Student: Which surface does this minibinder cover? The target is a glycerophosphoryl diester phosphodiesterase from Planctomycetota.

Target sequence: MRERIANTISYVLVFACITLGMQLKWASKSPNPAEWNAYSPLANAHLYESLNPARPVAMPVVSHRGGVVPGIHEAGTLARLDYNYSQGQRIFELDFSWTSDEQIVVKHDWNERSVIPTLDEYLAESPEDNTSLTMVYDWLATHPDAFIVTDCKKRSLEGAARIRMERPELVPQFILQIYQLKDYDLVQSQGFRNVILTLYRCLPDAPASSIADFMRSHDLFALTIPKKRAGDKELIKAATDAGVPVYAHTVNDSEMLASLLQEGIFGVYSDELNIGITEVAAITSTAAKR

Starting binder: MEEEVLLRQLENILRQLVKLAVMAYAEKEITEEEYESANRQILENFEEIVRELFKDSPNLEEKLEKIREVFKESVKYFKERVKKLR

Co-folded model of the target and the binder:
Amino acid sequence: MRERIANTISYVLVFACITLGMQLKWASKSPNPAEWNAYSPLANAHLYESLNPARPVAMPVVSHRGGVVPGIHEAGTLARLDYNYSQGQRIFELDFSWTSDEQIVVKHDWNERSVIPTLDEYLAESPEDNTSLTMVYDWLATHPDAFIVTDCKKRSLEGAARIRMERPELVPQFILQIYQLKDYDLVQSQGFRNVILTLYRCLPDAPASSIADFMRSHDLFALTIPKKRAGDKELIKAATDAGVPVYAHTVNDSEMLASLLQEGIFGVYSDELNIGITEVAAITSTAAKR
Amino acid sequence: MEEEVLLRQLENILRQLVKLAVMAYAEKEITEEEYESANRQILENFEEIVRELFKDSPNLEEKLEKIREVFKESVKYFKERVKKLR
């Protein structure tokens, strides 16, 4: 068991090193970071720029809440995106909530507040850290190879419609999480091609056969499952055959990641990109010196 | 990571890329020539990656044949799915 776990961790690091090595190869030829997605893991992302720009290729890590910034407790959203993008991340999950004046901001919920603020009130509370959906649009517009996985706990379908209405050209850079099968057609009709079915909220125990049936006739960017279902081989095989990567959430421990990869899980949502990114950067830097 | 896990991850990424190419063609986002080129490049890229990663493996040819099989089966699967959705 210890030898197998150590070997699995080594292979996870090798996979991450290959990914980063391809990005560094591009960086040595081009100093412009915006071109790095074309050399994402396995050198195939650029095929999709010629086919349909801003199509995501799933990566083993989705940066939960934009990821962490080393040494900064609770960094603001744009700082998280900027830092982790500079480290090679391209797919970021953000929480969204509605203001009292019908705007959308990056915020998990308003549970600890008696009065929901307006947009201007929210932004004024912490101008350096608090982030509106409009600021996310502007960030995405200058990062065409980056993608936002949405987590909008209330009025999520209205949130999707708002994105479509305000910035239809950015719709391909949004990956919508849905929590019920019936929501697929609604978001698809609004032009969202990248959809995650997320089981933990409404469908934690949905039979593997039902999810498999759905995937045979509906295109999903990914399937996100609770960690307890990582042993469900029927579900994992059905998703894999359909070209649907399976994510577990939220995983910040490298031993847990290694165990999940052994179970056939494709990747994780993670706050702690440092464990993966730092190890990859250190290994790549060491290899380059040799 | 065990060779088995690494190869499985490559196969998963391969299936995702095949899916995207078939869907782009089916949705008229690319021409037939662009689709044929993308398909060829996907397979050639993955064969090259497998050769580099597993060059010292005694089972290298078996891994290459597995990648070719996954590619062929994935193209078939997604083309059939597109037909059913019409």
């Amino acid at each position: 068991m210890r030898e197998r776990i150590a070997n699995t961790i080594s292979y996870v690091l090798v996979f991450a090193c290959i990914t980063l090595g391809m990005q560094l190869k591009w960086a040595s030829k081009s100093p412009n970071p915006a071109e790095w997605n074309a050399y994402s893991p396995l050198a195939n992302a650029h095929l999709y720029e010629s086919l349909n720009p801003a199509r995501p290729v799933a990566m083993p890590v989705v940066s939960h809440r934009g990821g962490v910034v080393p040494g900064i407790h609770e960094a603001g959203t744009l700082a998280r995106l900027d830092y982790n993008y500079s480290q090679g991340q391209r797919i970021f999950e953000l929480d969204f909530s509605w203001t009292s004046d019908e705007q959308i901001v990056v915020k998990h919920d308003w549970n600890e507040r008696s009065v929901i603020p307006t947009l201007d009130e929210y932004l004024a509370e912490s101008p350096e850290d608090n982030t509106s959906l409009t600021m996310v649009y502007d960030w995405l517009a200058t990062h065409p190879d980056a993608f936002i996985v949405t987590d909008c706990k209330k009025r999520s379908l209205e949130g999707a419609a708002r994105i479509r209405m305000e910035r239809p050209e950015l719709v391909p850079q949004f990956i919508l999480q849905i929590y019920q099968l019936k929501d697929y057609d609604l978001v698809q009709s609004q032009g969202f091609r990248n959809v995650i079915l997320t089981l933990y909220r409404c469908l934690p125990d949905a039979p593997a056969s039902s999810i498999a049936d759905f995937m045979r006739s509906h295109d999903l960017f990914a399937l996100t499952i609770p960690k307890k279902r990582a042993g469900d081989k029927e579900l994992i095989k059905a998703a894999t055959d359909a070209g649907v990567p399976v994510y577990a959430h939220t995983v910040n421990d490298s031993e847990m990641l290694a165990s999940l990869l052994q179970e056939g899980i494709f990747g994780v949502y993670s706050d702690e990109l440092n464990i993966g990114i730092t190890e990859v950067a250190a290994i790549t830097s060491t290899a380059a010196k040799r | 990571m065990e060779e088995e896990v690494l190869l499985r991850q490559l196969e998963n990424i391969l299936r995702q890329l095949v899916k995207l190419a078939v869907m782009a063609y089916a949705e008229k986002e690319i021409t037939e020539e662009e689709y044929e080129s993308a398909n060829r490049q996907i397979l050639e890229n993955f064969e090259e990656i497998v050769r580099e990663l597993f060059k010292d493996s005694p089972n290298l040819e078996e891994k290459l044949e597995k990648i070719r099989e996954v590619f062929k089966e994935s193209v078939k699967y997604f083309k059939e799915r597109v037909k059913k959705l019409r």

Tutor: Its three helices cover a patch of helices and loops, including target residues 42–58, 216–220, 240–245 and 261–266. All structures and binding outcomes here are computational estimates, with nothing measured.

Student: What happens with p.Lys19Ile and p.Ile30His?

Tutor: Predicted binding is greatly reduced. Binder Lys19, in helix 1, originally forms a salt bridge with target Asp219 and hydrogen bonds to the Leu220 and Gly243 backbones, while binder loop residue Ile30 rests against target Leu51. Isoleucine cannot replace those polar bonds, a plausible cause, but the mutant has no reliable placement to inspect.

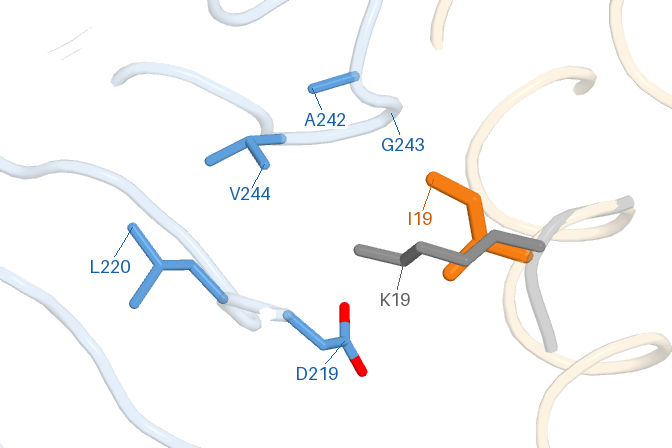
Mutation p.Lys19Ile is overlaid on the earlier pose near target Asp219, Leu220 and Gly243, with the old side chain gray, the new orange and the target blue. The close-ups each come from a single predicted structure, whose polar contacts are dashed; the description keeps to bonds found in a majority of the models.

Student: And p.Ala24Lys with p.Arg81Gln?

Tutor: This mutant scores below the starting design. In helix 1, Lys24 bonds to the backbone of target Leu51, which alanine only leaned on. In helix 3, Arg81 lies against target Arg216 and pairs with Asp219, whereas neutral glutamine just grazes Arg216. The binder shifts and loses other polar bonds too, probably outweighing the new one.

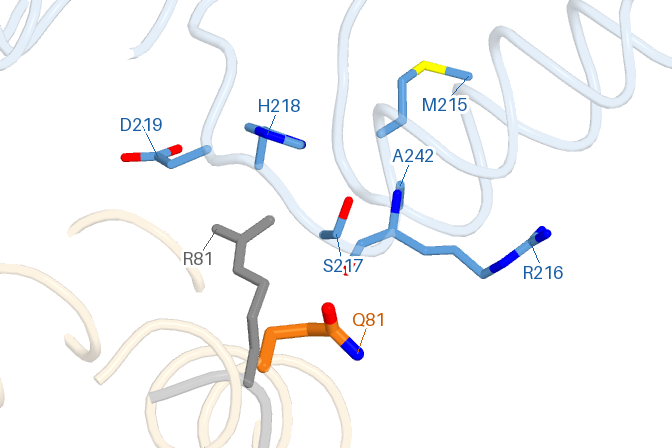
Mutation p.Arg81Gln is shown near target Arg216 and Asp219.

Student: What about p.Gln16Leu and p.Leu17Thr, both in helix 1?

Tutor: They are predicted to weaken binding. Leu16 keeps glutamine's contact with target Pro245 and adds Phe266, but cannot hydrogen-bond to the Ala58 backbone. Thr17 loses leucine's faint touch on target Val57. The missing bond may matter more than the added packing.

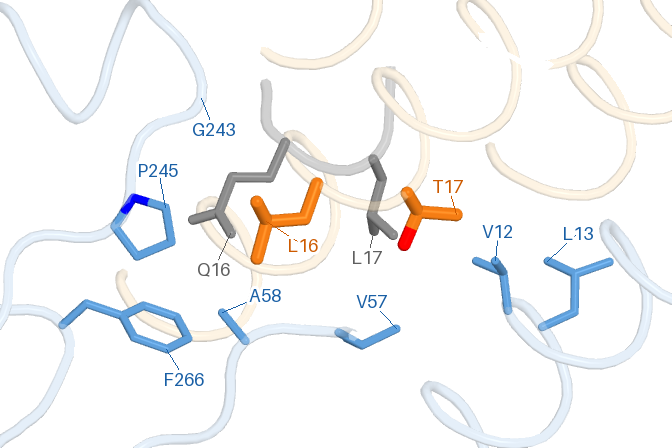
Mutations p.Gln16Leu and p.Leu17Thr are shown near target Val57, Ala58, Pro245 and Phe266.

Student: How do p.Ala24Tyr and p.Arg81Ile fare?

Tutor: They give a large predicted loss. No dependable pose emerges, so I can only infer that tyrosine crowds target Leu51, or that isoleucine's inability to pair with target Asp219 is costly.

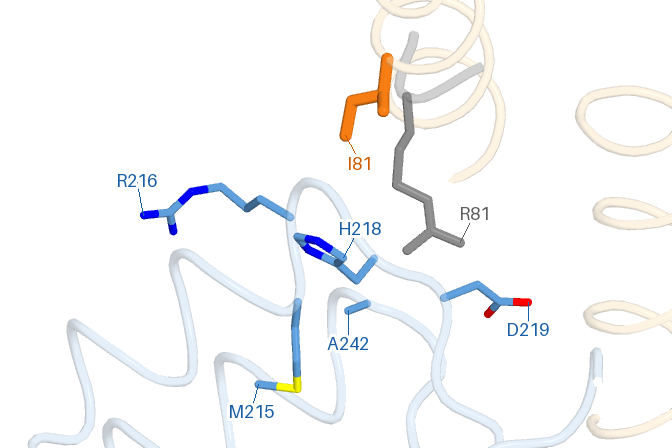
Mutation p.Arg81Ile is overlaid on the earlier pose near target Arg216 and Asp219.

Student: And p.Gln9Val with p.Arg81Tyr?

Tutor: The mutant is inferior by the score. In helix 1, Val9 trades glutamine's packing and backbone bond at target Phe266 for contact with Leu261 and Val280. Tyr81 bonds to the target's His218 backbone but lacks the salt bridge. Each Arg81 replacement so far removes a positive charge, though always alongside another mutation.

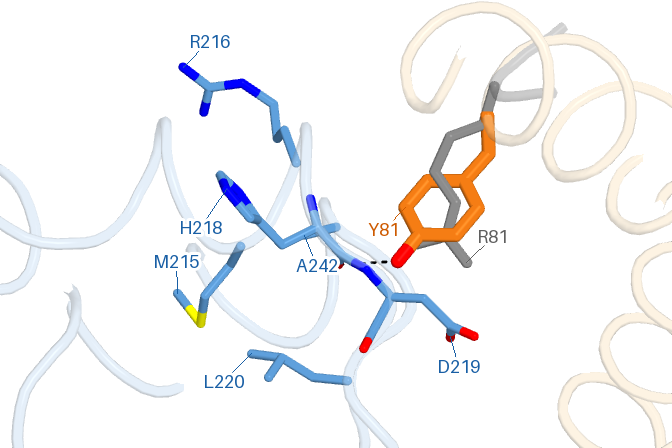
Mutation p.Arg81Tyr is shown near target His218 and Asp219, with the old binder overlaid on the new pose.

Student: What do p.Ser37Glu and p.Ala38Tyr do in helix 2?

Tutor: Predicted binding is improved, making this the best design so far. Neither new side chain touches the target consistently, although Ala38 previously brushed target Leu47 and Leu51. The pose shifts, but the contacts do not explain the gain.

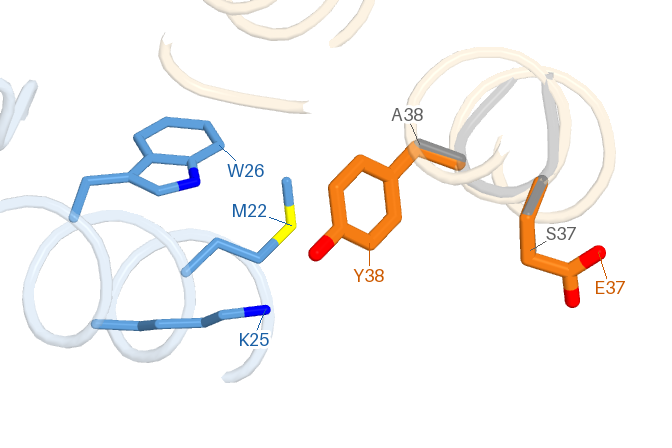
Mutations p.Ala38Tyr and p.Ser37Glu are shown with target Met22, Lys25 and Trp26, with the old binder overlaid on the new pose.

Student: Building on that, what about p.Glu27Tyr and p.Glu34Val?

Tutor: That is a predicted loss, so neither is kept. Glu27, in helix 1, forms salt bridges with target Arg55 and Arg193, while uncharged tyrosine finds no lasting partner. Position 34, in helix 2, has none before or after, so I suspect the lost charge pairing in this pose.

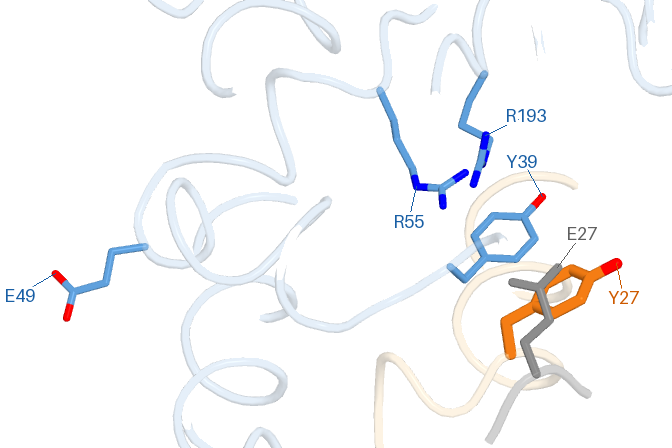
Mutation p.Glu27Tyr is shown near target Arg55 and Arg193.

Student: And p.Leu20Asn with p.Lys84Arg?

Tutor: The mutant scores far above the best design so far and replaces it. In helix 1, Asn20 preserves leucine's packing against target Arg55 and adds a hydrogen bond to its backbone. In helix 3, Arg84 just reaches target Arg216, where lysine had no stable contact. A small amide plausibly suits the exposed loop backbone, but the shift also brings binder Asn12 onto target Pro245 and binder Leu17 onto target Val57, so the credit stays with the pair.

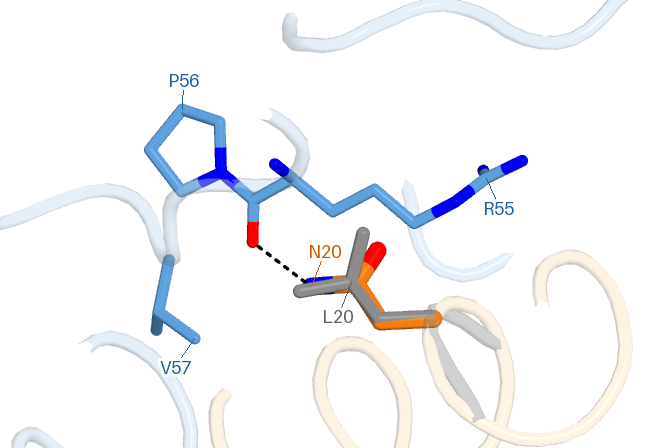
Mutation p.Leu20Asn is shown near target Arg55, Pro56 and Val57, with the old binder overlaid on the new pose.

Student: What follows from p.Leu17His and p.Phe78Gln?

Tutor: They are predicted to strengthen binding, and both carry forward. Binder Leu17 lies against target Tyr48 and Val57; histidine keeps Val57 and bonds to the Leu47 backbone. In helix 3, Gln78 bonds to the backbone of target Ala242, where phenylalanine only packed. Both give backbone groups a polar partner, which may explain the gain. The binder also moves, settling its Leu6 against target Pro41 and Leu42.

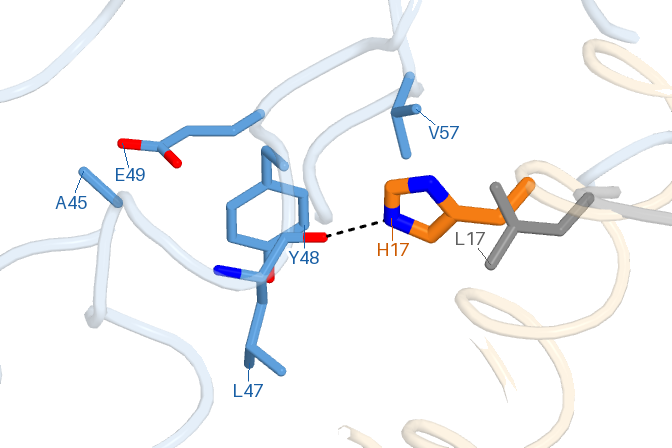
Mutation p.Leu17His is shown near target Leu47, Tyr48 and Val57.

Student: How about p.Leu10Ile and p.Glu27Lys, in helix 1?

Tutor: Predicted binding is essentially unchanged, and neither is kept. Ile10 loses leucine's contact with target Leu47, which binder Ile49 picks up. Glu27 by now only skims target Arg55, as does lysine. With its salt bridges already gone, reversing the charge apparently costs little.

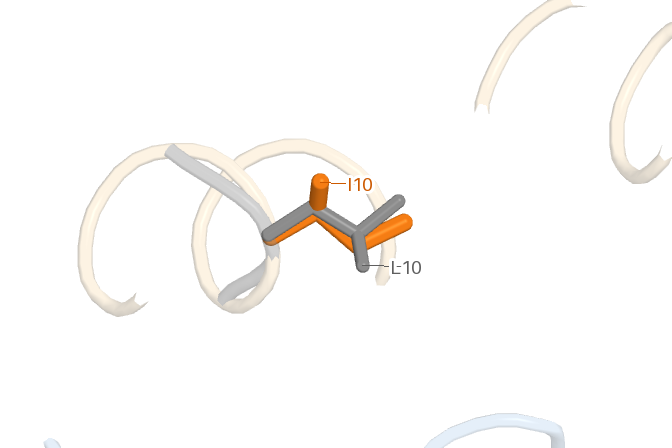
Mutation p.Leu10Ile is shown with the old binder overlaid on the new pose and no target residue close enough to draw.

Student: And p.Leu10Phe with p.Ile30Val?

Tutor: This mutant scores level with the best design so far, which stays. Phe10 rests on target Leu47 as leucine does. Val30 reaches target Leu51, which Ile30 no longer does, while binder Leu53 leaves target Pro41. These hydrophobic exchanges may simply balance.

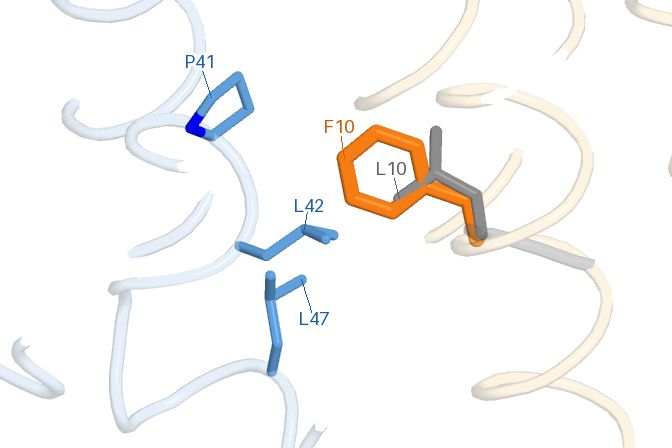
Mutation p.Leu10Phe is shown near target Pro41, Leu42 and Leu47, with the old binder overlaid on the new pose.

Student: What about p.Glu27Ala and p.Ile49Val?

Tutor: There is no clear predicted gain or loss, so both are dropped. Ala27, like glutamate, hardly meets target Arg55. In helix 2, Val49 contacts target Leu47 in place of isoleucine's Trp36, one nonpolar partner for another.

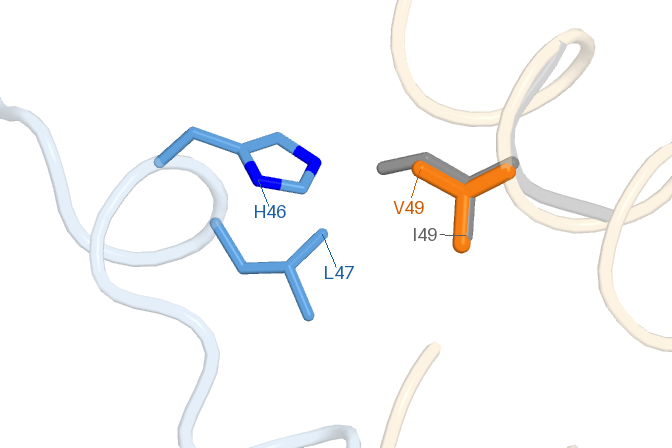
Mutation p.Ile49Val is shown near target His46 and Leu47, with the old binder overlaid on the new pose.

Student: And p.Glu2Lys with p.Leu6Met, early in helix 1?

Tutor: Predicted binding stays about the same, and neither is adopted. Lys2 grazes target Gln262, where glutamate had no regular contact. Met6 covers target Pro41 and Leu42 just as leucine does, suggesting that either hydrophobic side chain serves.

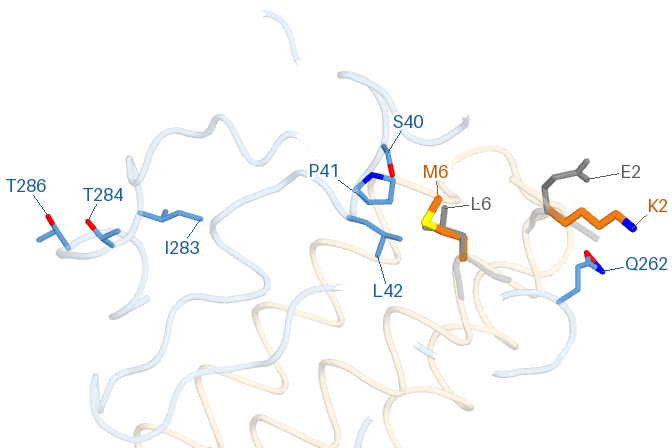
Mutations p.Leu6Met and p.Glu2Lys are shown near target Pro41, Leu42 and Gln262.

Student: How do p.Glu34Ile and p.Tyr77Leu compare?

Tutor: They roughly tie by the score and are left behind. Binder position 34 remains off the interface. In helix 3, Tyr77 covers target Asp241 and Ala242, while leucine keeps only Asp241. Binder Arg15 gains contact with that aspartate, perhaps compensating.

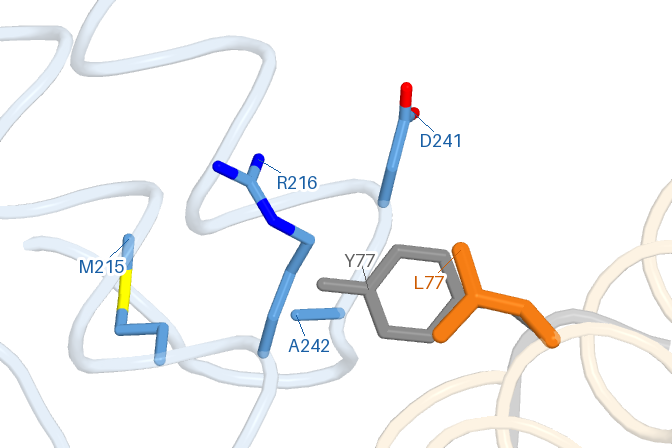
Mutation p.Tyr77Leu is shown near target Asp241 and Ala242.

Student: And p.Glu48Asp with p.Tyr77Ala?

Tutor: Predicted binding hardly moves, so the best design so far stands. Position 48, in helix 2, stays clear of the target, and Ala77 scarcely reaches target Asp241. The ring seems dispensable, although a new salt bridge between binder Arg86 and target Asp185 could mask a cost.

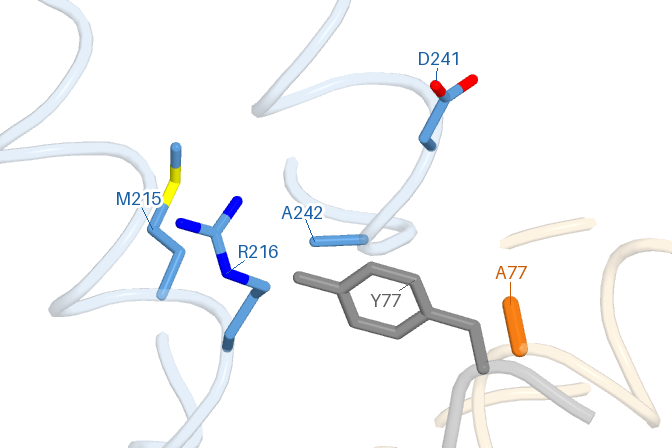
Mutation p.Tyr77Ala is shown near target Asp241 and Ala242.

Student: Which design is best overall?

Tutor: The one carrying p.Leu17His, p.Leu20Asn, p.Ser37Glu, p.Ala38Tyr, p.Phe78Gln and p.Lys84Arg. It scores far above the start, and its interface is confidently predicted.

Final binder: MEEEVLLRQLENILRQHVKNAVMAYAEKEITEEEYEEYNRQILENFEEIVRELFKDSPNLEEKLEKIREVFKESVKYQKERVKRLR

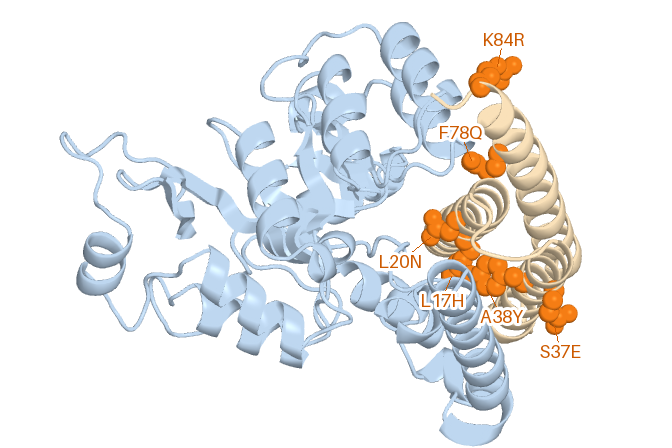
The final complex shows the target pale blue, the binder pale orange and side chains differing from the start as orange spheres.

Student: So what does this target want from a binder?

Tutor: The predictions favor polar side chains that reach its exposed backbone: binder Gln9 to target Phe266, Gln16 to Ala58, His17 to Leu47, Asn20 to Arg55 and Pro56, and Gln78 to Ala242. They also favor positive charges at binder positions 19 and 81, beside target Asp219. Binder Glu29 pairs with target Arg55 and Arg193, though it is never varied.

Hydrophobic side chains at binder positions 6, 10, 13, 46 and 49 cover target Trp36, Pro41, Leu42, Leu47 and Phe266, with some latitude at 6, 10 and 49. Binder positions 27 and 77 look tolerant in the final pose.

The predictions argue against nonpolar replacements at binder positions 9, 16 and 19, removing the charge at 81, and bulky residues at 24. Because every mutant carries paired mutations, each single-position preference remains an inference.